# Editing a minibinder against an enoyl-(acyl carrier protein) reductase

The target was enoyl-(acyl carrier protein) reductase from Actinomycetes, possibly a single domain of it.

Target sequence: MRASGVADLVDVSSIGAHLTFPGYAVYSATKAALTHLSASLRAEFGPRGVRVTNIEPGLTGTELGGHVDNPGLAAELDGMFEAMEAMTPQDIADLIGYATSRPARVNLRQVIILPTRQV

Starting binder sequence: SRLLRFIRALALANQIIFAPGAEVDFEKRHEDLTRRFGLTDEEARILKRQMDAQEEIHDAYEAQQQ

Modelled complex:
């Protein structure tokens, strides 16, 4: 971690950290590990004035869906993305901009951000 | 174990430091993580896909800062 004045460490996890998705075992395990790591890092570095924010997005239209090698799985993802009006990278970036522009004493610890239709 | 190394690399790849003037070289970061954790070609490819998604979010964030 490179120190440069006030720093924000932003972890982009997933609601998948709390759910299981068939075919995404490594992805889900990674996001679960990241969510736990975020809490641990916040406990270590928060007292030193480093903000740690864990963002758990739901369905987001990123390059991830387009890079799935399984055509059947890719088609399922596309349908799910359309049905739920998946979020955009811009939606996540807006949240990061808000979280990092708070007064230094204020840390959004964990934020779940979902498409409205994703329950 | 090899699985734990891979999961650690993936977790680190998803952590982005947001600071004024900071630049993120996603290609170099991918190379560094691949080397640091001794990832196979397949593991590096999976890492790349997650990092591409991170880059999209980061690029959107940078555009907003202008």
């Amino acid at each position: 971690m490179r120190a440069s004045g006030v720093a924000d460490l932003v972890d982009v996890s997933s609601i998948g950290a709390h759910l299981t998705f068939p075919g995404y075992a490594v992805y889900s395990a990674t996001k679960a590990a990241l969510t736990h790591l975020s809490a641990s890092l916040r406990a270590e570095f928060g007292p030193r004035g480093v903000r740690v924010t864990n963002i758990e997005p739901g369905l987001t239209g990123t390059e991830l869906g387009g890079h799935v090698d399984n055509p059947g799985l890719a088609a399922e993802l596309d349908g799910m993305f359309e049905a739920m009006e998946a979020m955009t990278p811009q939606d996540i970036a807006d949240l990061i901009g808000y979280a990092t522009s708070r007064p230094a004493r204020v840390n959004l610890r964990q934020v779940i951000i979902l498409p409205t239709r994703q329950v | 174990s090899r699985l734990l190394r891979f999961i650690r690399a993936l977790a680190l790849a998803n952590q982005i430091i947001f600071a004024p003037g900071a630049e993120v070289d996603f290609e170099k970061r991918h190379e560094d993580l691949t080397r640091r954790f001794g990832l196979t070609d397949e593991e590096a490819r999976i890492l790349k896909r997650q990092m591409d998604a991170q880059e999209e979010i980061h690029d959107a964030y940078e555009a907003q800062q202008q």

All the structures and outcomes described here came from computational prediction, and none was measured.

## Step 1. Binder position 16

Threonine in place of Ile16 was predicted to be neutral. The starting binder could not be placed reliably on the target, so there were no earlier contacts to compare. In the variant, Thr16, on the binder's strand, made a backbone hydrogen bond with target Val10. This suggested pairing between strands, but the starting design remained the baseline.

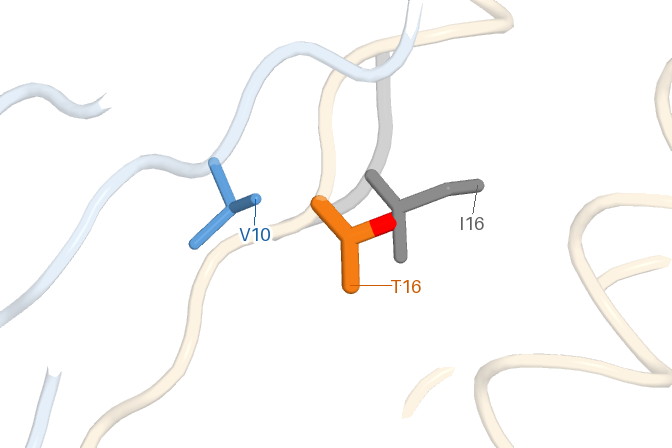
Threonine in place of Ile16 beside target Val10, with the old side chain gray, the new one orange and the target blue. Dashes in these pictures mark polar contacts in a single prediction; some don't hold up in repeat predictions, and the text doesn't count them.

## Step 2. Binder positions 50, 51 and 56

With glutamate in place of Gln50, valine in place of Met51 and alanine in place of Glu56, the predicted effect was positive, and this became the baseline. All three sat in the binder's third helix. Glu50 formed a salt bridge with target Lys31 and both hydrogen-bonded to and lay against target His67. Ala56 rested on target Pro89, while Val51 had no consistent partner.

A carboxylate suits a site offering a lysine and a histidine, and may have helped settle the binder in one orientation. The edits arrived together, however, so none could take the credit alone.

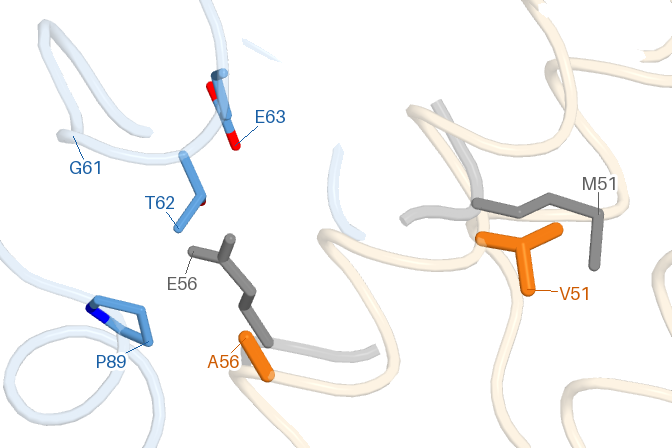
Alanine in place of Glu56 and valine in place of Met51, with target Gly61, Thr62, Glu63 and Pro89.

## Step 3. Binder positions 16 and 21

Leucine in place of Ile16, together with methionine in place of Gly21, was predicted to be neutral and was not kept. Leu16 preserved the bond to target Val10, as might be expected of a main-chain interaction. In the binder's loop, Gly21 had grazed target Met1, whereas the methionine found no steady contact. Binder Phe18 and Ala19 also lost their packing against target Asp8 and Ala7, respectively, at no evident net cost.

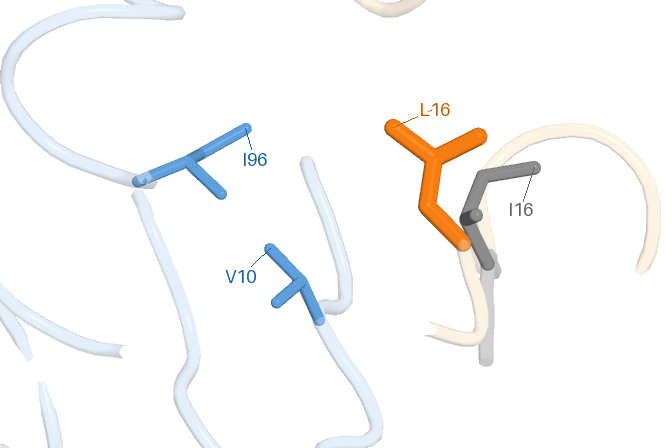
Leucine in place of Ile16, with target Val10 and Ile96.

## Step 4. Binder position 20

Valine in place of Pro20 had a neutral predicted effect, and the baseline stood. The loop proline had lain against target Gly5; valine only brushed target Met1. Elsewhere, binder Gln15 lost its hydrogen bond to target Asp11, and binder Ile7 and Ala19 came away from target Thr30 and Ala7. The contacts did not explain why these losses mattered so little.

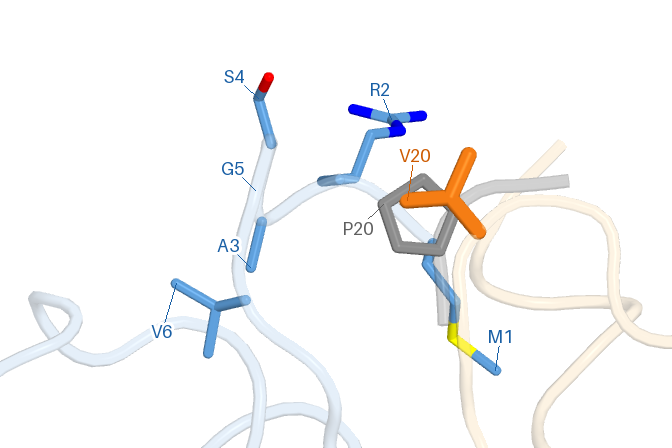
Valine in place of Pro20, beside target Met1 through Val6.

## Step 5. Binder positions 20 and 49

The pairing of glutamate in place of Pro20 with histidine in place of Arg49 was predicted to be neutral, so neither was retained. Glu20 gave up target Gly5 for a glancing contact with target Ser4. In the third helix, His49 still lay against target Gly66 but lacked the hydrogen bond to its backbone that the longer arginine had made. Binder Ile7 and Phe18 lost contact with target Thr30 and Asp8. Apparently the arginine's bond was dispensable in this combination.

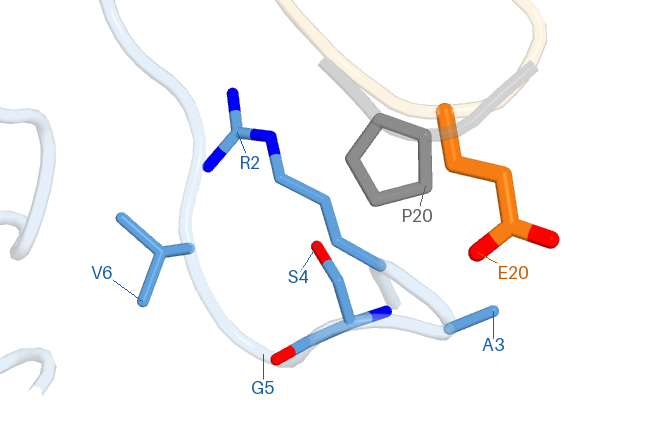
Glutamate in place of Pro20, beside target Arg2 through Val6.

## Step 6. Binder positions 21, 53 and 57

Alanine in place of Gly21, valine in place of Ala53 and alanine in place of Ile57 were together predicted to be strongly deleterious, and were discarded. The binder no longer had a dependable position on the target. Beforehand, Gly21 had only skimmed target Met1 and Ala53 had no regular partner, but Ile57 had nestled against target Pro89 and Ile92.

Cutting isoleucine back to a methyl group would strip cover from that hydrophobic patch, making it the likeliest cause. That was only an inference, since a branched valine could also have strained the helix, or the loop could have missed its glycine.

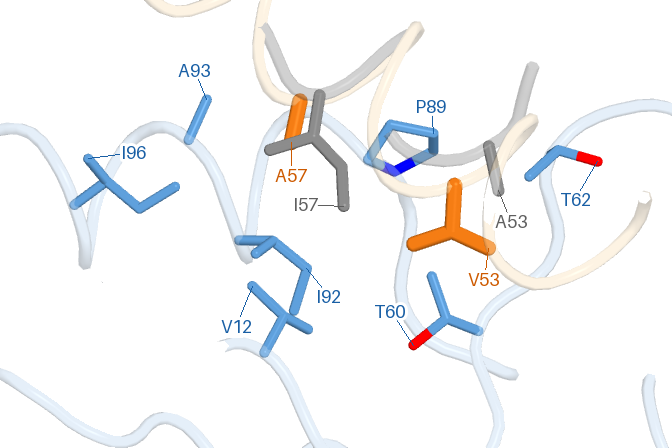
Alanine in place of Ile57 and valine in place of Ala53, with target residues including Val12, Thr62, Pro89 and Ile92.

## Step 7. Binder position 56

Glutamate in place of Ala56, restoring the starting residue, was predicted to be neutral, and alanine stayed. The longer side chain kept the contact with target Pro89 and also reached target Thr62. Since this reversal cost nothing apparent, the gain in step 2 more probably came from binder Glu50, Val51 or both.

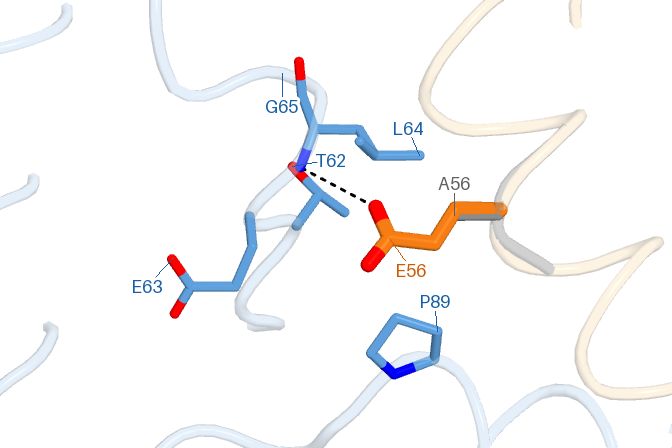
Glutamate in place of Ala56, with target Thr62, Glu63, Leu64, Gly65 and Pro89.

## Step 8. Binder position 16

Threonine in place of Ile16, now on the baseline from step 2, was predicted to be beneficial and was carried forward. The backbone bond to target Val10 was present before and after, and binder Phe18 lost its packing against target Asp8, so the contacts did not account for the gain.

Threonine retains the branched shape that favors a strand while being more polar, which might suit a partly exposed position. Its neutral result in step 1 suggested that the benefit depended on the rest of the binder.

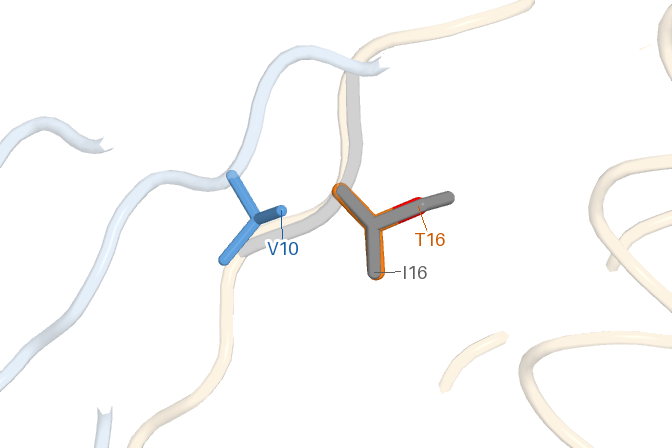
Threonine in place of Ile16, next to target Val10.

## Step 9. Binder positions 18 and 58

For isoleucine in place of Phe18 combined with phenylalanine in place of His58, the predicted effect was positive, and both entered the baseline. Phe18 had reached from the binder's strand to target Val10 and Ile96, while His58, in the third helix, had no stable target contact. Afterwards, Phe58 covered that hydrophobic pair, and Ile18 kept only the backbone bond to target Asp8.

Binder Tyr61 also gained a hydrogen bond to target Thr100, and binder Gln15 shifted its packing from target Leu9 to Leu34. The aromatic ring had in effect moved from strand to helix, which may have seated the helix better, although neither edit was tested alone.

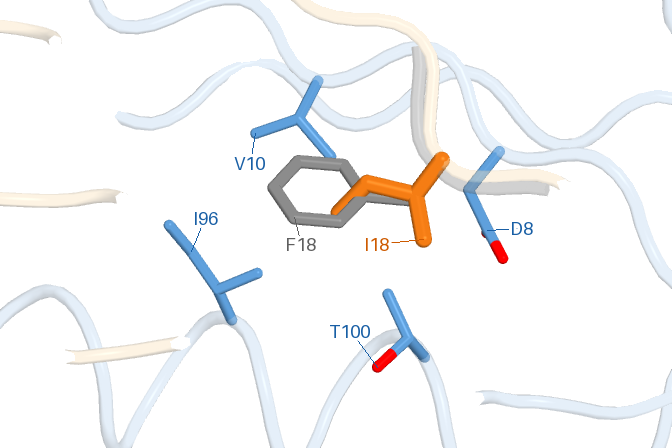
Isoleucine in place of Phe18, with target Asp8, Val10, Ile96 and Thr100.

## Step 10. Binder position 20

Threonine in place of Pro20 was predicted to be neutral and was set aside. The contact with target Gly5 disappeared, and nothing lasting replaced it. Taken with the valine and glutamate variants, this suggested that the proline's packing contributed little.

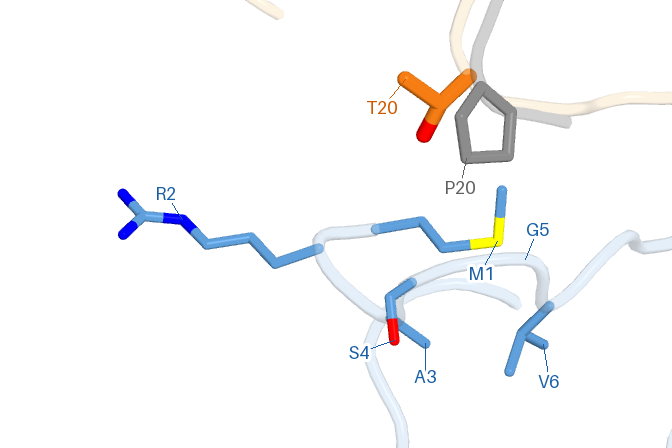
Threonine in place of Pro20, beside target Met1 through Val6.

## Step 11. Binder position 21

The predicted effect of tyrosine in place of Gly21 was neutral, leaving the baseline unchanged. Neither residue engaged the target consistently, so the large ring presumably had no surface to bury itself against. Binder Arg49 picked up a hydrogen bond to the backbone of target Gly66, without a discernible benefit.

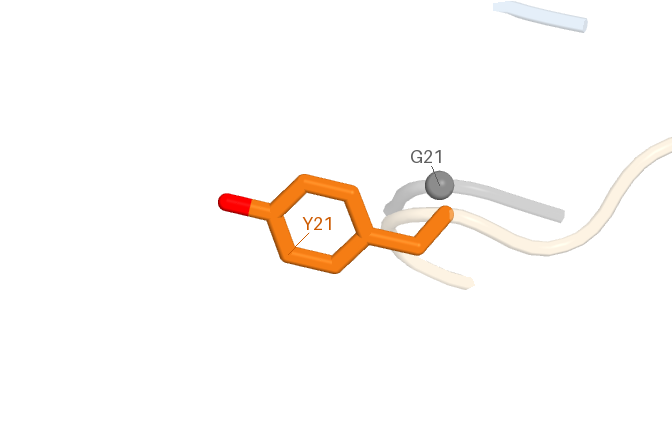
Tyrosine in place of Gly21, with no target residue near enough to be drawn.

## Step 12. Binder position 11

Leucine in place of Ala11 was predicted to be beneficial, and the baseline took it on. From the binder's first helix, alanine had reached only target Leu34. Leucine kept that contact and spread across Thr30 and Ala33 of the same target helix. It probably filled space that alanine had left open, burying more nonpolar surface with a residue well suited to a helix.

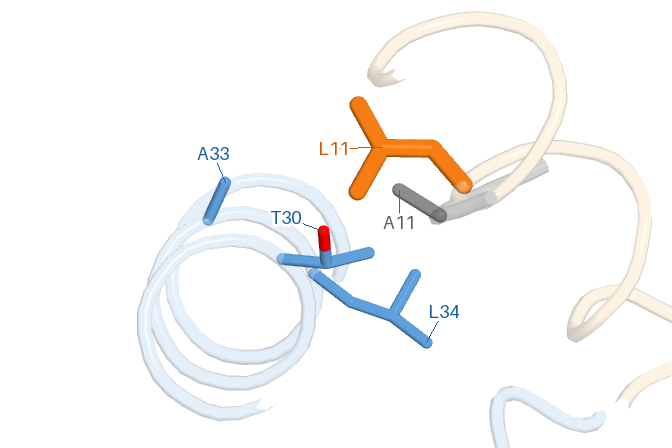
Leucine in place of Ala11, with target Thr30, Ala33 and Leu34.

## Step 13. Binder position 64

With leucine in place of Gln64, the predicted effect was neutral, and glutamine was retained. Near the end of the third helix, Gln64 had lain against target Ala93 and hydrogen-bonded to target Asp94. Leucine could not make that bond and met both residues only lightly. A hydrogen bond at an exposed edge competes with water, which may be why its loss hardly registered.

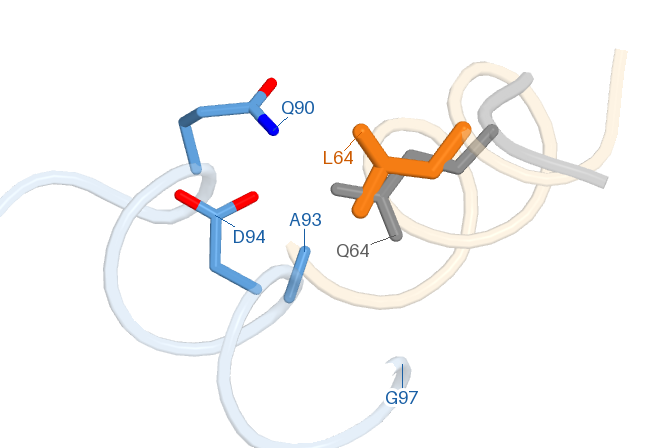
Leucine in place of Gln64, with target Gln90, Ala93, Asp94 and Gly97.

## Step 14. Binder position 54

Asparagine in place of Gln54 had a positive predicted effect and joined the baseline. Both residues sat against target Val12 from the third helix, so the contacts offered no explanation. The amide, on a side chain shorter by one methylene, may simply have fitted more comfortably beside the target's strand.

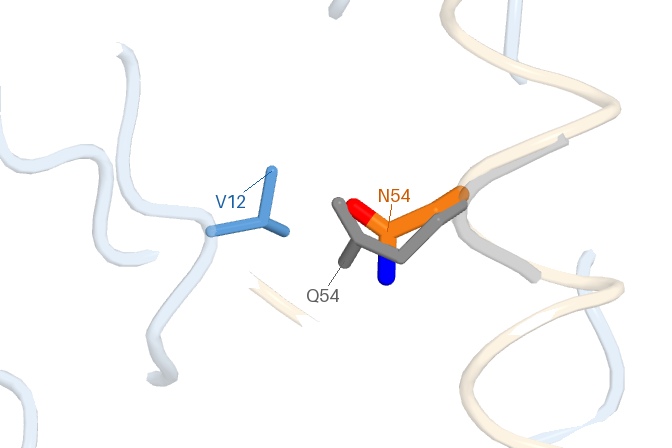
Asparagine in place of Gln54, next to target Val12.

## Step 15. Binder position 19

Glycine in place of Ala19 was predicted to be neutral and went no further. Removing the methyl group traded packing against target Ala7 for a faint contact with target Val6, and binder Arg49 lost its bond to the backbone of target Gly66. Once again, the loop's contacts seemed to carry little weight.

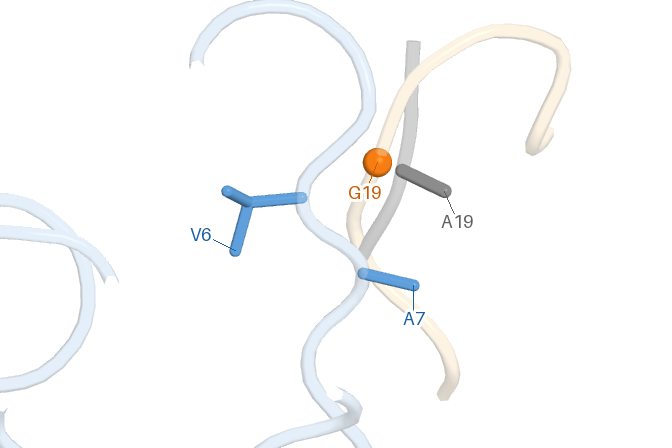
Glycine in place of Ala19, with target Val6 and Ala7.

## Step 16. Binder position 64

Alanine in place of Gln64 gave a neutral predicted effect, so the baseline held. The contacts with target Ala93 and Asp94 were lost, leaving only a slight brush with target Gln90. Evidently the position did not need a long side chain.

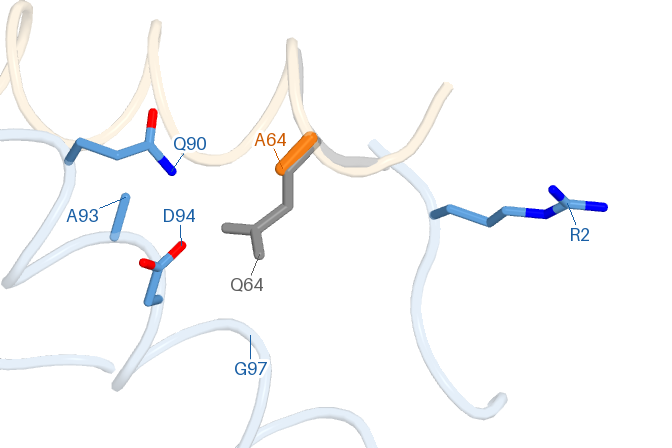
Alanine in place of Gln64, with target Arg2, Gln90, Ala93, Asp94 and Gly97.

## Step 17. Binder position 64

Serine in place of Gln64 was likewise predicted to be neutral and was not adopted. Its hydroxyl did not reproduce the glutamine's bond to target Asp94, and it merely grazed target Gln90. Large nonpolar, small nonpolar and small polar replacements had all been tolerated, as would be expected at the rim of an interface.

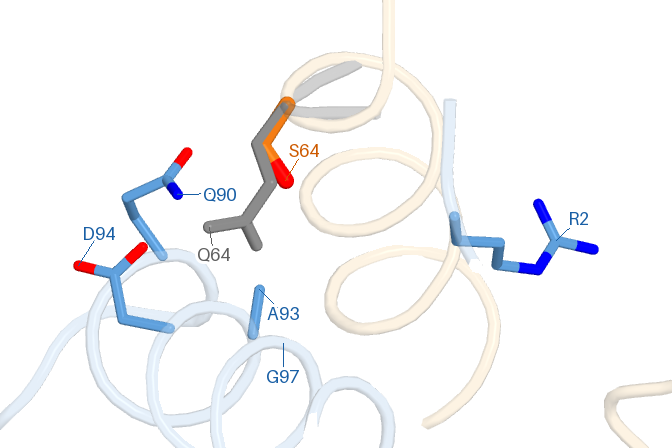
Serine in place of Gln64, with target Arg2, Gln90, Ala93, Asp94 and Gly97.

## Step 18. Binder positions 7, 46 and 53

Asparagine in place of Ile7, serine in place of Ile46 and asparagine in place of Ala53 were jointly predicted to be neutral, and none was kept. In the first helix, Asn7 turned a marginal contact with target Thr30 into a hydrogen bond. In the third, Ser46 lost the isoleucine's light touch on target His67, while Asn53 lay against target Glu63 where alanine had just reached Thr62. The new polar contacts may have only repaid the cost of displacing water, or gains and losses may have cancelled.

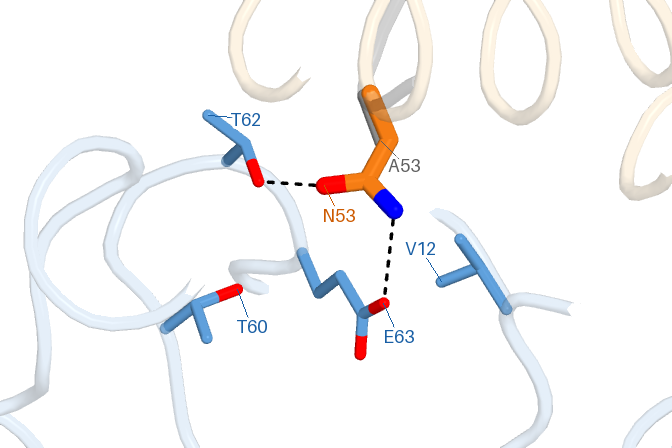
Asparagine in place of Ala53, with target Val12, Thr60, Thr62 and Glu63.

## The final design

The best design was the baseline from step 14, which carried the edits of steps 2, 8, 9, 12 and 14. It was predicted to be far better than the starting binder, and its interface was modelled with confidence.

Final binder sequence: SRLLRFIRALLLANQTIIAPGAEVDFEKRHEDLTRRFGLTDEEARILKREVDANEAIFDAYEAQQQ

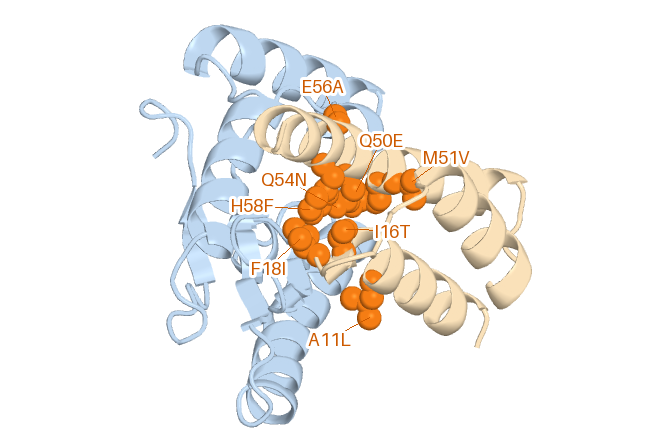
The whole final complex, with the target pale blue, the binder pale orange and the side chains that differ from the start as orange spheres.

## What this target wants from a binder

The predictions favored a binder that paired with the target's strand, using the backbones of binder Asn14, Thr16 and Ile18 against target Val12, Val10 and Asp8. Threonine was preferred to isoleucine at binder position 16 once the third helix had been edited.

Around that pairing, they favored substantial hydrophobic side chains. Binder Leu11 covered target Thr30, Ala33 and Leu34. Binder Ile57 met target Pro89 and Ile92, and binder Phe58, introduced with Ile18, covered target Val10 and Ile96. Binder Tyr61 lay along target Ala93, Ile96 and Gly97 and hydrogen-bonded to Thr100, though it was never varied. Among polar residues, the favored designs had an acid at binder position 50, facing target Lys31 and His67, and the shorter amide at position 54, beside target Val12.

The predictions offered little reward for changing binder positions 19 to 21, 56 or 64, or for adding bulk where no target surface was within reach. The change to avoid was the combination that shrank binder Ile57 while enlarging positions 21 and 53, with the lost hydrophobic packing the probable, though unproven, cause.